# Sequence changes in a helical minibinder against a ferredoxin-like bacterial protein

The target is formate hydrogenlyase subunit 6/NADH:ubiquinone oxidoreductase subunit I from Bacteria, possibly one domain of the full protein. The binder is a 64-residue minibinder.

Target sequence: MYHRIEENCIGCGACMRACPVEAISGNKKELHRIDGKLCIDCGSCGRVCPAAAVRGPDNRIVARLKKSEWLKPRILEDKCLACENCVAACPTGALIMKDDSLPLQQNCAVLFYHEKCVSCNWCFKNCQFDAISMEVFSENN

Starting binder sequence: NPSVRRFMARRMAMFRRALGEGEDAESIILEMREEIPKFEMREKRREALFRMVDGMEEELKENQ

Predicted starting complex, target first:
């Protein structure tokens, strides 16, 4: 089951603007709808919803969060083997490889465009080396 | 390439839903293997995409 927008939606369009895969449609002040064939279950629509109108696949309302509270990947360089899976899995291109000219032992993924991250966990789910921690983002990393 | 990212993200999500609901997840894997070569990309990126599909296929076998 994918994310769903419920009847208390106020039609503000925030969810549509937040969707990284253009799965949401609707007119101003009307109930917006998520196309389940396009949805990637990232939850960004619920995290920006001022009416708390988005229910996730676990049948719970997605809590609204400030962008600073969204969990984002931190790559553990001592575990990363530069396979590029997380970069390939990222729907927004927020992750890149540090430097393709480096040897594998010195190269790793990095969350370079952190503002593009939609906190979807796909990078975490696709890392075979347990090298990704989903954490509140810190500029000091 | 945004179209490749959208294609992959949508198919991974469809796969997760099909797997969790006991529906036909294998056909999604087959579609991905057929469609990925049609996108233009670096060979290293194509290899990463196929590794992702291989991992999905292994997960499917372990849940049967």

All structures and binding outcomes here are computed, not measured in the laboratory.

The site combines loops around target residues Val21, Leu38 to Asp41, Glu84 and Pro91 to Gly93 with helical surface at Ala88, Ala89, Trp122 and Asn126. The binder covers it with helix 1 and helix 3. In helix 1, Arg5 lies against the Pro91 loop, Arg10 reaches Val21 and Leu38, Met12 meets Ala89 and Trp122, and Arg17 pairs with Asp41. In helix 3, Arg45 pairs with Glu84, while Leu49 and Met52 cover Ala88. Each step below is compared with the reference, the best design so far, which at first is the starting binder.

## 1. R5Y

R5Y: predicted to be a worse binder than the reference. Position 5 is in helix 1, where Arg5 lies along target residues Pro91, Thr92 and Gly93. Tyr5 keeps Pro91 and Gly93 but loses Thr92. Nearby, binder residues Arg6, Ala9 and Arg10 gain contacts with Glu22, Pro91 and Val21, yet these do not rescue the prediction. Tyrosine's rigid ring may suit this loop less well than arginine's long, flexible chain. The reference is unchanged.

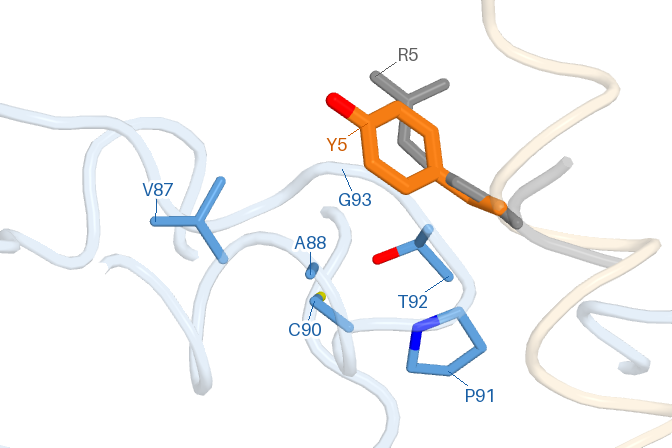
Close-up of R5Y, with the old side chain in gray, the new one in orange and target residues including Pro91, Thr92 and Gly93 in blue. The close-ups each come from a single predicted structure, whose polar contacts are dashed; some don't hold up in repeat predictions, and the text doesn't count them.

## 2. R10E/M52L

Binding strength for the R10E/M52L variant is predicted to be far lower than for the reference. In helix 1, the side chain of Arg10 hydrogen-bonds to the backbone of target Val21 and lies against Leu38. In helix 3, Met52 covers Ala88, Ala89 and Asn126. The model places neither new side chain reliably, so their contacts cannot be read. R10E reverses a charge, which may contribute, but the two substitutions came together and their effects cannot be separated. The reference stays as it was.

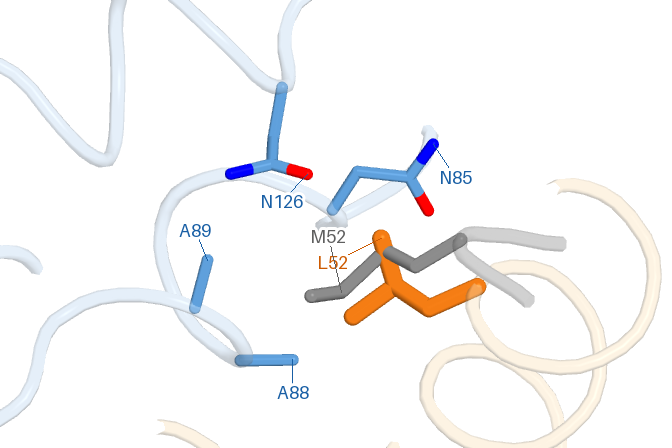
Close-up of M52L, with target residues Asn85, Ala88, Ala89 and Asn126.

## 3. R10K

Consider R10K, which is predicted to worsen binding greatly. This substitution tests position 10 alone, again replacing the arginine that bonds to the Val21 backbone and rests against Leu38. Lysine keeps the positive charge, but the model gives it no dependable position. Charge alone therefore seems insufficient here; arginine's larger group, with more hydrogen-bonding capacity, may matter. The reference does not change.

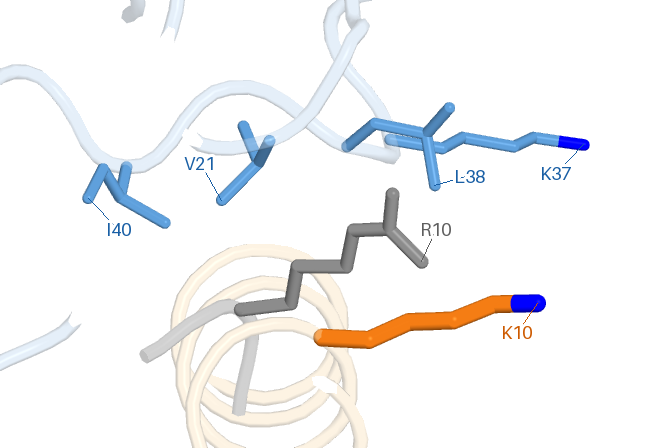
Close-up of R10K, with target residues Val21, Lys37, Leu38 and Ile40.

## 4. K44R/M52I

Adding K44R/M52I to the binder should, by prediction, make binding tighter. Both positions are in helix 3. Lys44 only grazes target Glu84, whereas Arg44 forms a salt bridge with it, hydrogen-bonds to the backbone of Ala82 and lies against Leu104. Ile52 keeps Ala88 and Ala89 but gives up Met52's contact with Asn126. In helix 1, Ala9 gains Pro91 and Met12 loses Ala89. The new Arg44 contacts are a likely reason for the gain, though the pair was not tested separately. This variant becomes the reference.

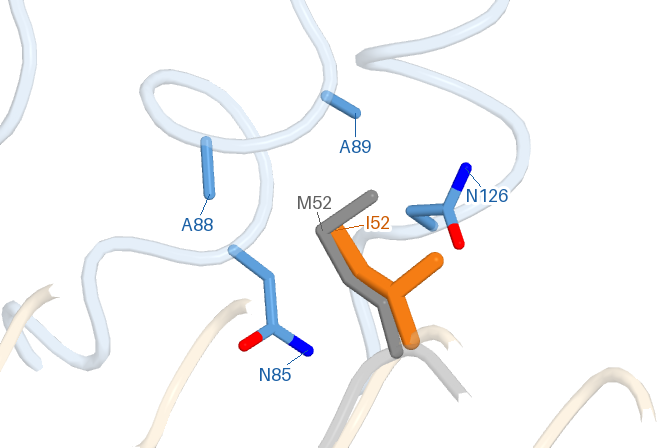
Close-up of M52I, with target residues Asn85, Ala88, Ala89 and Asn126.

## 5. M12Q

M12Q: predicted to bind about as well as the reference. Met12, in helix 1, now rests against target Trp122 alone. Gln12 keeps that contact and adds a hydrogen bond to Asn126. Arg10 also gains a bond to the Leu38 backbone, while Ala9 loses Pro91 and Arg45 loses Val87. The new polar contact may roughly balance the loss of a greasy side chain beside tryptophan. M12Q is not carried forward.

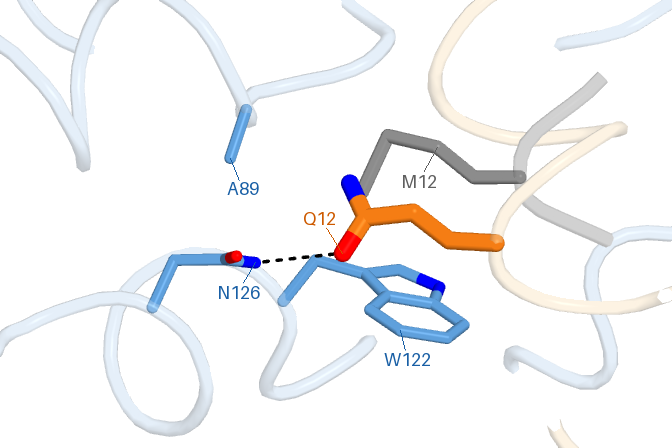
Close-up of M12Q, with target residues Ala89, Trp122 and Asn126.

## 6. G20A

Binding strength for the G20A variant is predicted to be about level with the reference. Position 20 lies near the end of helix 1 and has no steady contact with the target, either as glycine or as alanine. A small change away from the interface would be expected to matter little. The reference remains in place.

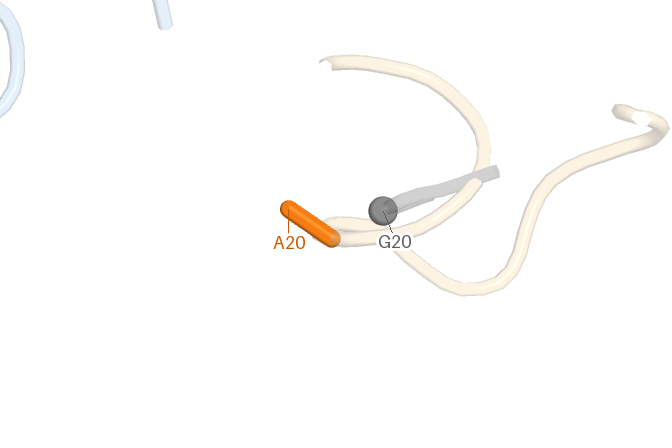
Close-up of G20A, where no target residue is close enough to be drawn.

## 7. R5N

Consider R5N, which is predicted to worsen binding greatly. Arg5 again spans target residues Pro91, Thr92 and Gly93. The much shorter Asn5 retains only Pro91. Loss of reach across this loop is a plausible reason, and Tyr5, which also lost Thr92, was predicted to be worse too. The reference keeps Arg5.

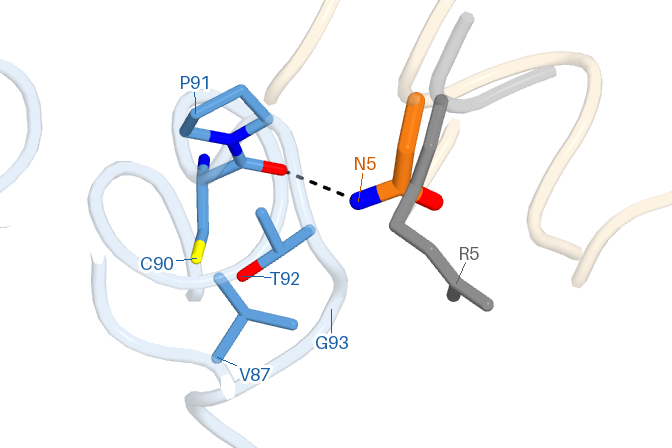
Close-up of R5N, with target residues Val87, Cys90, Pro91, Thr92 and Gly93.

## 8. L49S

Adding L49S to the binder should, by prediction, make binding much weaker. Leu49 is in helix 3 and sits against target Ala88. The model finds no dependable position for Ser49. Replacing a greasy side chain with a small polar one may remove useful cover from Ala88 in this design, whose neighbor at position 45 is arginine. The reference retains Leu49.

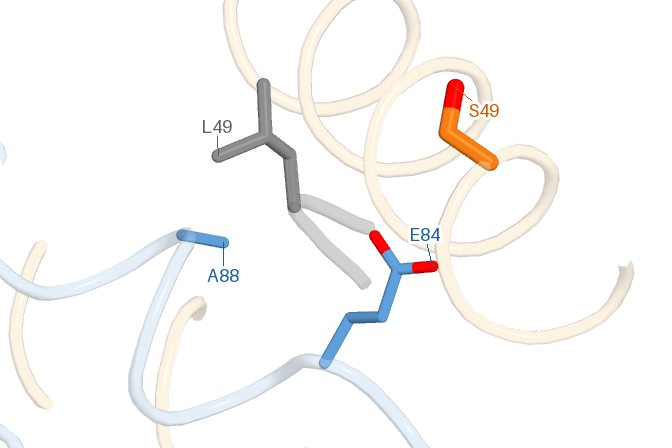
Close-up of L49S, with the variant laid onto the earlier design's pose near target residues Glu84 and Ala88.

## 9. R6Y

R6Y: predicted to bind about as well as the reference. Arg6, in helix 1, forms a salt bridge with target Glu22. Tyr6 gives that up, but hydrogen-bonds to the backbone of Pro20 and rests against Val21. Arg17 also gains contact with Met1. The new contacts may compensate for the lost charge pairing. R6Y is not adopted.

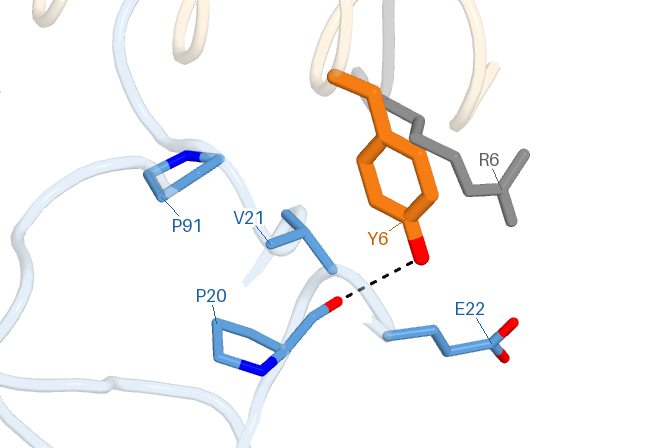
Close-up of R6Y, with target residues Pro20, Val21, Glu22 and Pro91.

## 10. A9F/I52L

Binding strength for the A9F/I52L variant is predicted to be far lower than for the reference. Ala9, in helix 1, touches target Pro91 and Trp122. Phe9 keeps both and adds Ile40, Ala89 and Cys90. In helix 3, Leu52 keeps Ile52's contacts with Ala88 and Ala89 and adds Asn126. Elsewhere, Arg16 gains Trp122 and Arg44 lies against Glu84, while Ala13 loses Ile40. The longer contact list does not explain the poor result. Phe9's bulk could strain the fit, but neither substitution was isolated. The reference is unchanged.

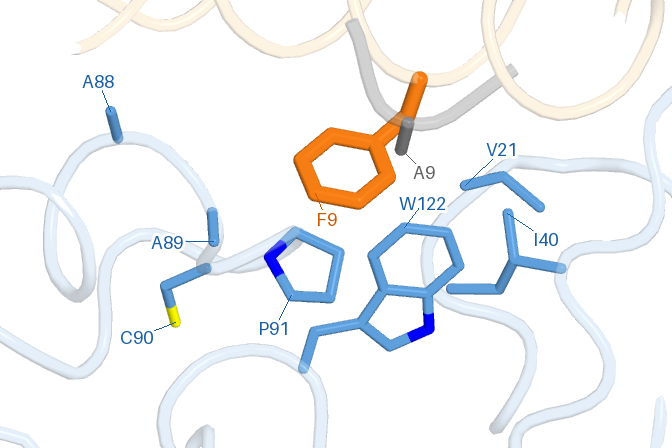
Close-up of A9F, with target residues including Ile40, Ala89, Pro91 and Trp122.

## 11. M14L/R45V

Consider M14L/R45V, which is predicted to improve binding. Position 14, in helix 1, makes only slight contact with the target: Met14 skims Lys37, and Leu14 skims Gly36 and Lys37. In helix 3, Arg45 pairs with Glu84 and lies against Val87 and Ala88, whereas Val45 merely brushes Glu84. Met12 gains Ala89, Arg10 gains a bond to the Leu38 backbone, and Arg44 gains further contact with Glu84. Against that, Ala9 loses Pro91 and Arg42 loses a salt bridge with Asp100. These mixed changes do not clearly explain the gain, and credit cannot be divided between the two substitutions. Both are carried forward in the new reference.

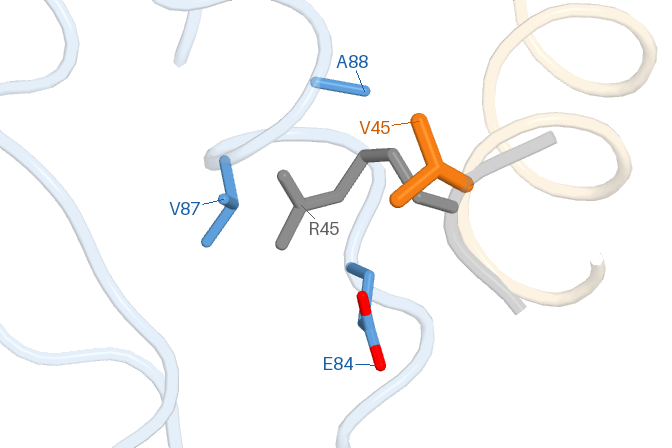
Close-up of R45V, with target residues Glu84, Val87 and Ala88.

## 12. A48D

Adding A48D to the binder should, by prediction, make binding much weaker. Ala48, in helix 3, rests against target Glu84. Asp48 stays there but brings a second negative charge close to the first. Arg44 loses its bond to the Ala82 backbone, Arg10 its bond to the Leu38 backbone, and Leu49 its contact with Ala88; Ala13 gains Trp122. Repulsion between like charges is the likely reason. The reference keeps Ala48.

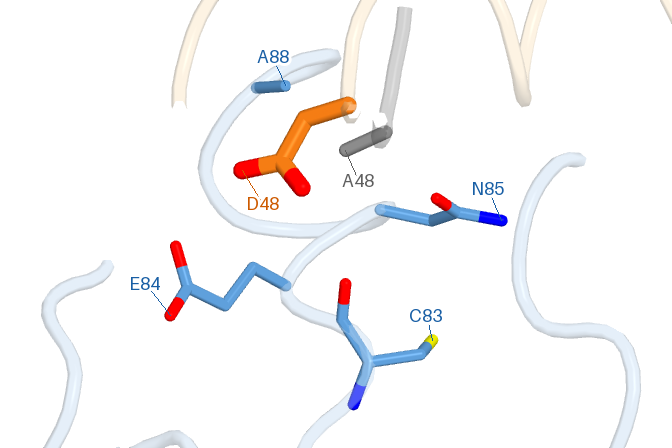
Close-up of A48D, with target residues Cys83, Glu84, Asn85 and Ala88.

## 13. L49S

L49S: predicted to be a better binder than the reference. This repeats step 8 in a design that now carries Leu14 and Val45. Leu49 rests against target Ala88, which Ser49 only grazes. Val45 now takes up contact with Ala88, Arg5 gains Thr92 and Arg51 gains Gln128. Arg5 loses a bond to the Val87 backbone, and Arg44 loses some contact with Glu84. Val45 may supply the greasy cover that Leu49 once gave, which would fit both results, though Leu14 also separates the two backgrounds. L49S enters the reference.

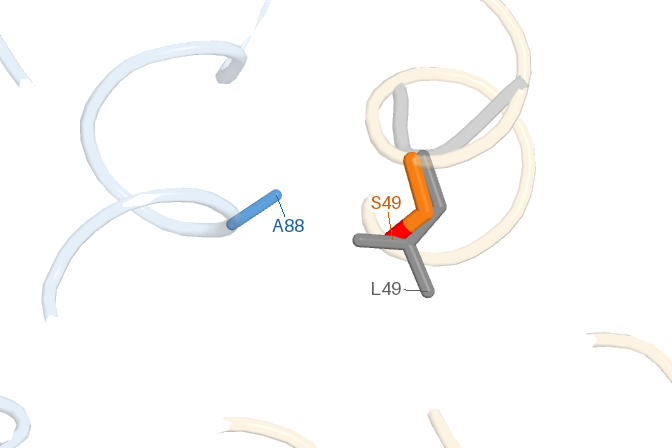
Close-up of L49S, with target residue Ala88.

## 14. M12Q

Binding strength for the M12Q variant is predicted to be lower than for the reference. In this later design, Met12 covers both Ala89 and Trp122 of the target. Gln12 keeps Trp122, touches Ile40 and hydrogen-bonds to the Ala89 backbone, but it does not form the Asn126 bond seen in step 5. Arg5 loses Pro91, Arg10 its bond to the Leu38 backbone, and Arg51 Gln128. Glutamine may cover this greasy patch less well than methionine. The reference keeps Met12.

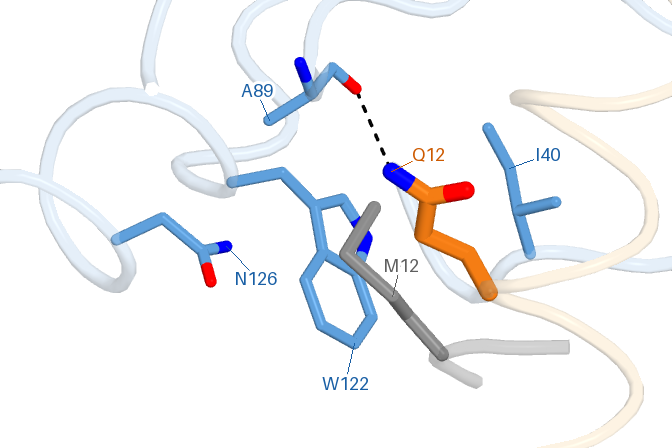
Close-up of M12Q, with target residues Ile40, Ala89, Trp122 and Asn126.

## 15. R6V

Consider R6V, which is predicted to leave binding about the same. Arg6 touches target Val21 and pairs with Glu22; Val6 keeps only Val21. Arg5 also loses Thr92. As with Tyr6, losing the Glu22 salt bridge carries little predicted cost, perhaps because contact with Val21 remains. The reference is not altered.

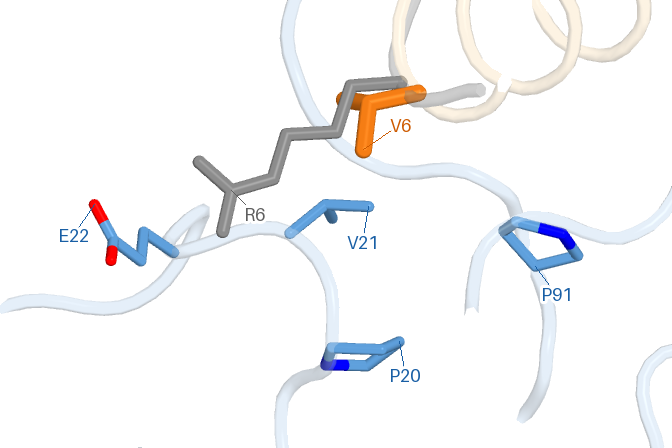
Close-up of R6V, with target residues Pro20, Val21, Glu22 and Pro91.

## 16. R5N

Adding R5N to the binder should, by prediction, make binding no different, or nearly so. Asn5 loses Arg5's contacts with target Thr92 and Gly93, but keeps Pro91 and hydrogen-bonds to the Cys90 backbone. Arg10 loses its bond to the Leu38 backbone. The Cys90 bond, absent in step 7, may offset the shorter reach. The reference keeps Arg5.

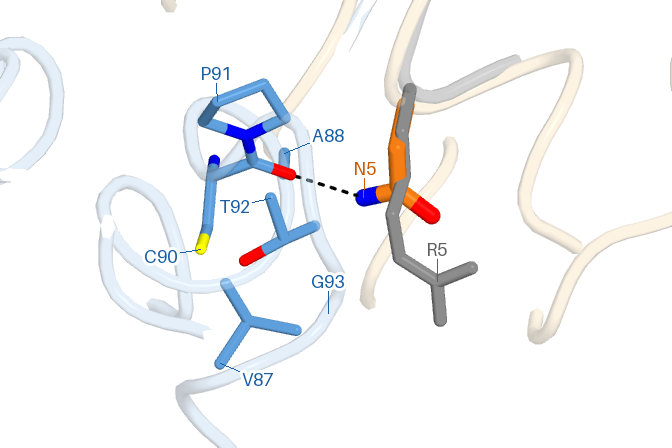
Close-up of R5N, with target residues including Cys90, Pro91, Thr92 and Gly93.

## The final design

The best design overall is the one reached at step 13. It differs from the starting binder by M14L, K44R, R45V, L49S and M52I, and is predicted to bind far better.

Final binder sequence: NPSVRRFMARRMALFRRALGEGEDAESIILEMREEIPKFEMRERVREASFRIVDGMEEELKENQ

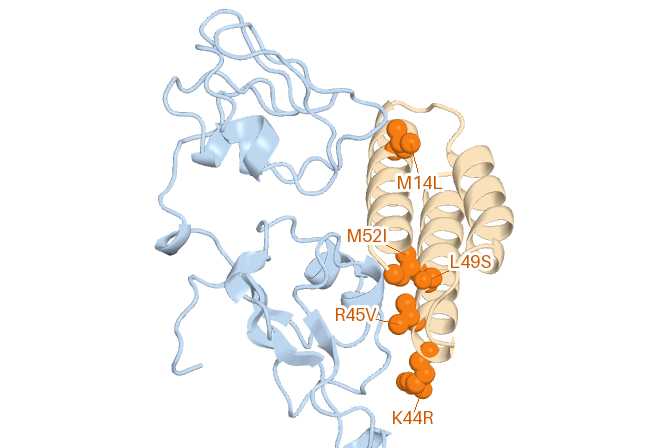
The whole final complex, with the target in pale blue, the binder in pale orange and the side chains that differ from the start shown as orange spheres.

## What this target wants from a binder

The predictions favor a binder that places arginines at the target's loops and small or greasy side chains against its helical surface.

Arginine at position 10 has the clearest support. It reaches the Val21 and Leu38 region, and even lysine is predicted to be far worse. Arginine also looks best at position 5, beside the Pro91 loop, although the cost of asparagine depends on the rest of the design. Position 6 is more forgiving: arginine, tyrosine and valine are all predicted to perform similarly.

Around target Glu84, the predictions favor positive charge at position 44, with the caution that K44R was tested only alongside M52I. Position 48 should stay small and uncharged, because an acid there faces Glu84. Arg17, which pairs with Asp41, was never varied, so its importance is untested.

Against Ala88, Ala89 and Trp122, methionine at position 12 is the safer choice, since glutamine ranges from neutral to worse. Isoleucine at position 52 and valine at position 45 belong to improved designs, but neither was isolated. Serine at position 49 is favored only in the later background, which includes Val45. Phenylalanine at position 9 is best treated with caution, as it was tested only together with I52L.

Two habits follow: retest a substitution when its neighbors change, and do not assume that more contacts mean stronger predicted binding.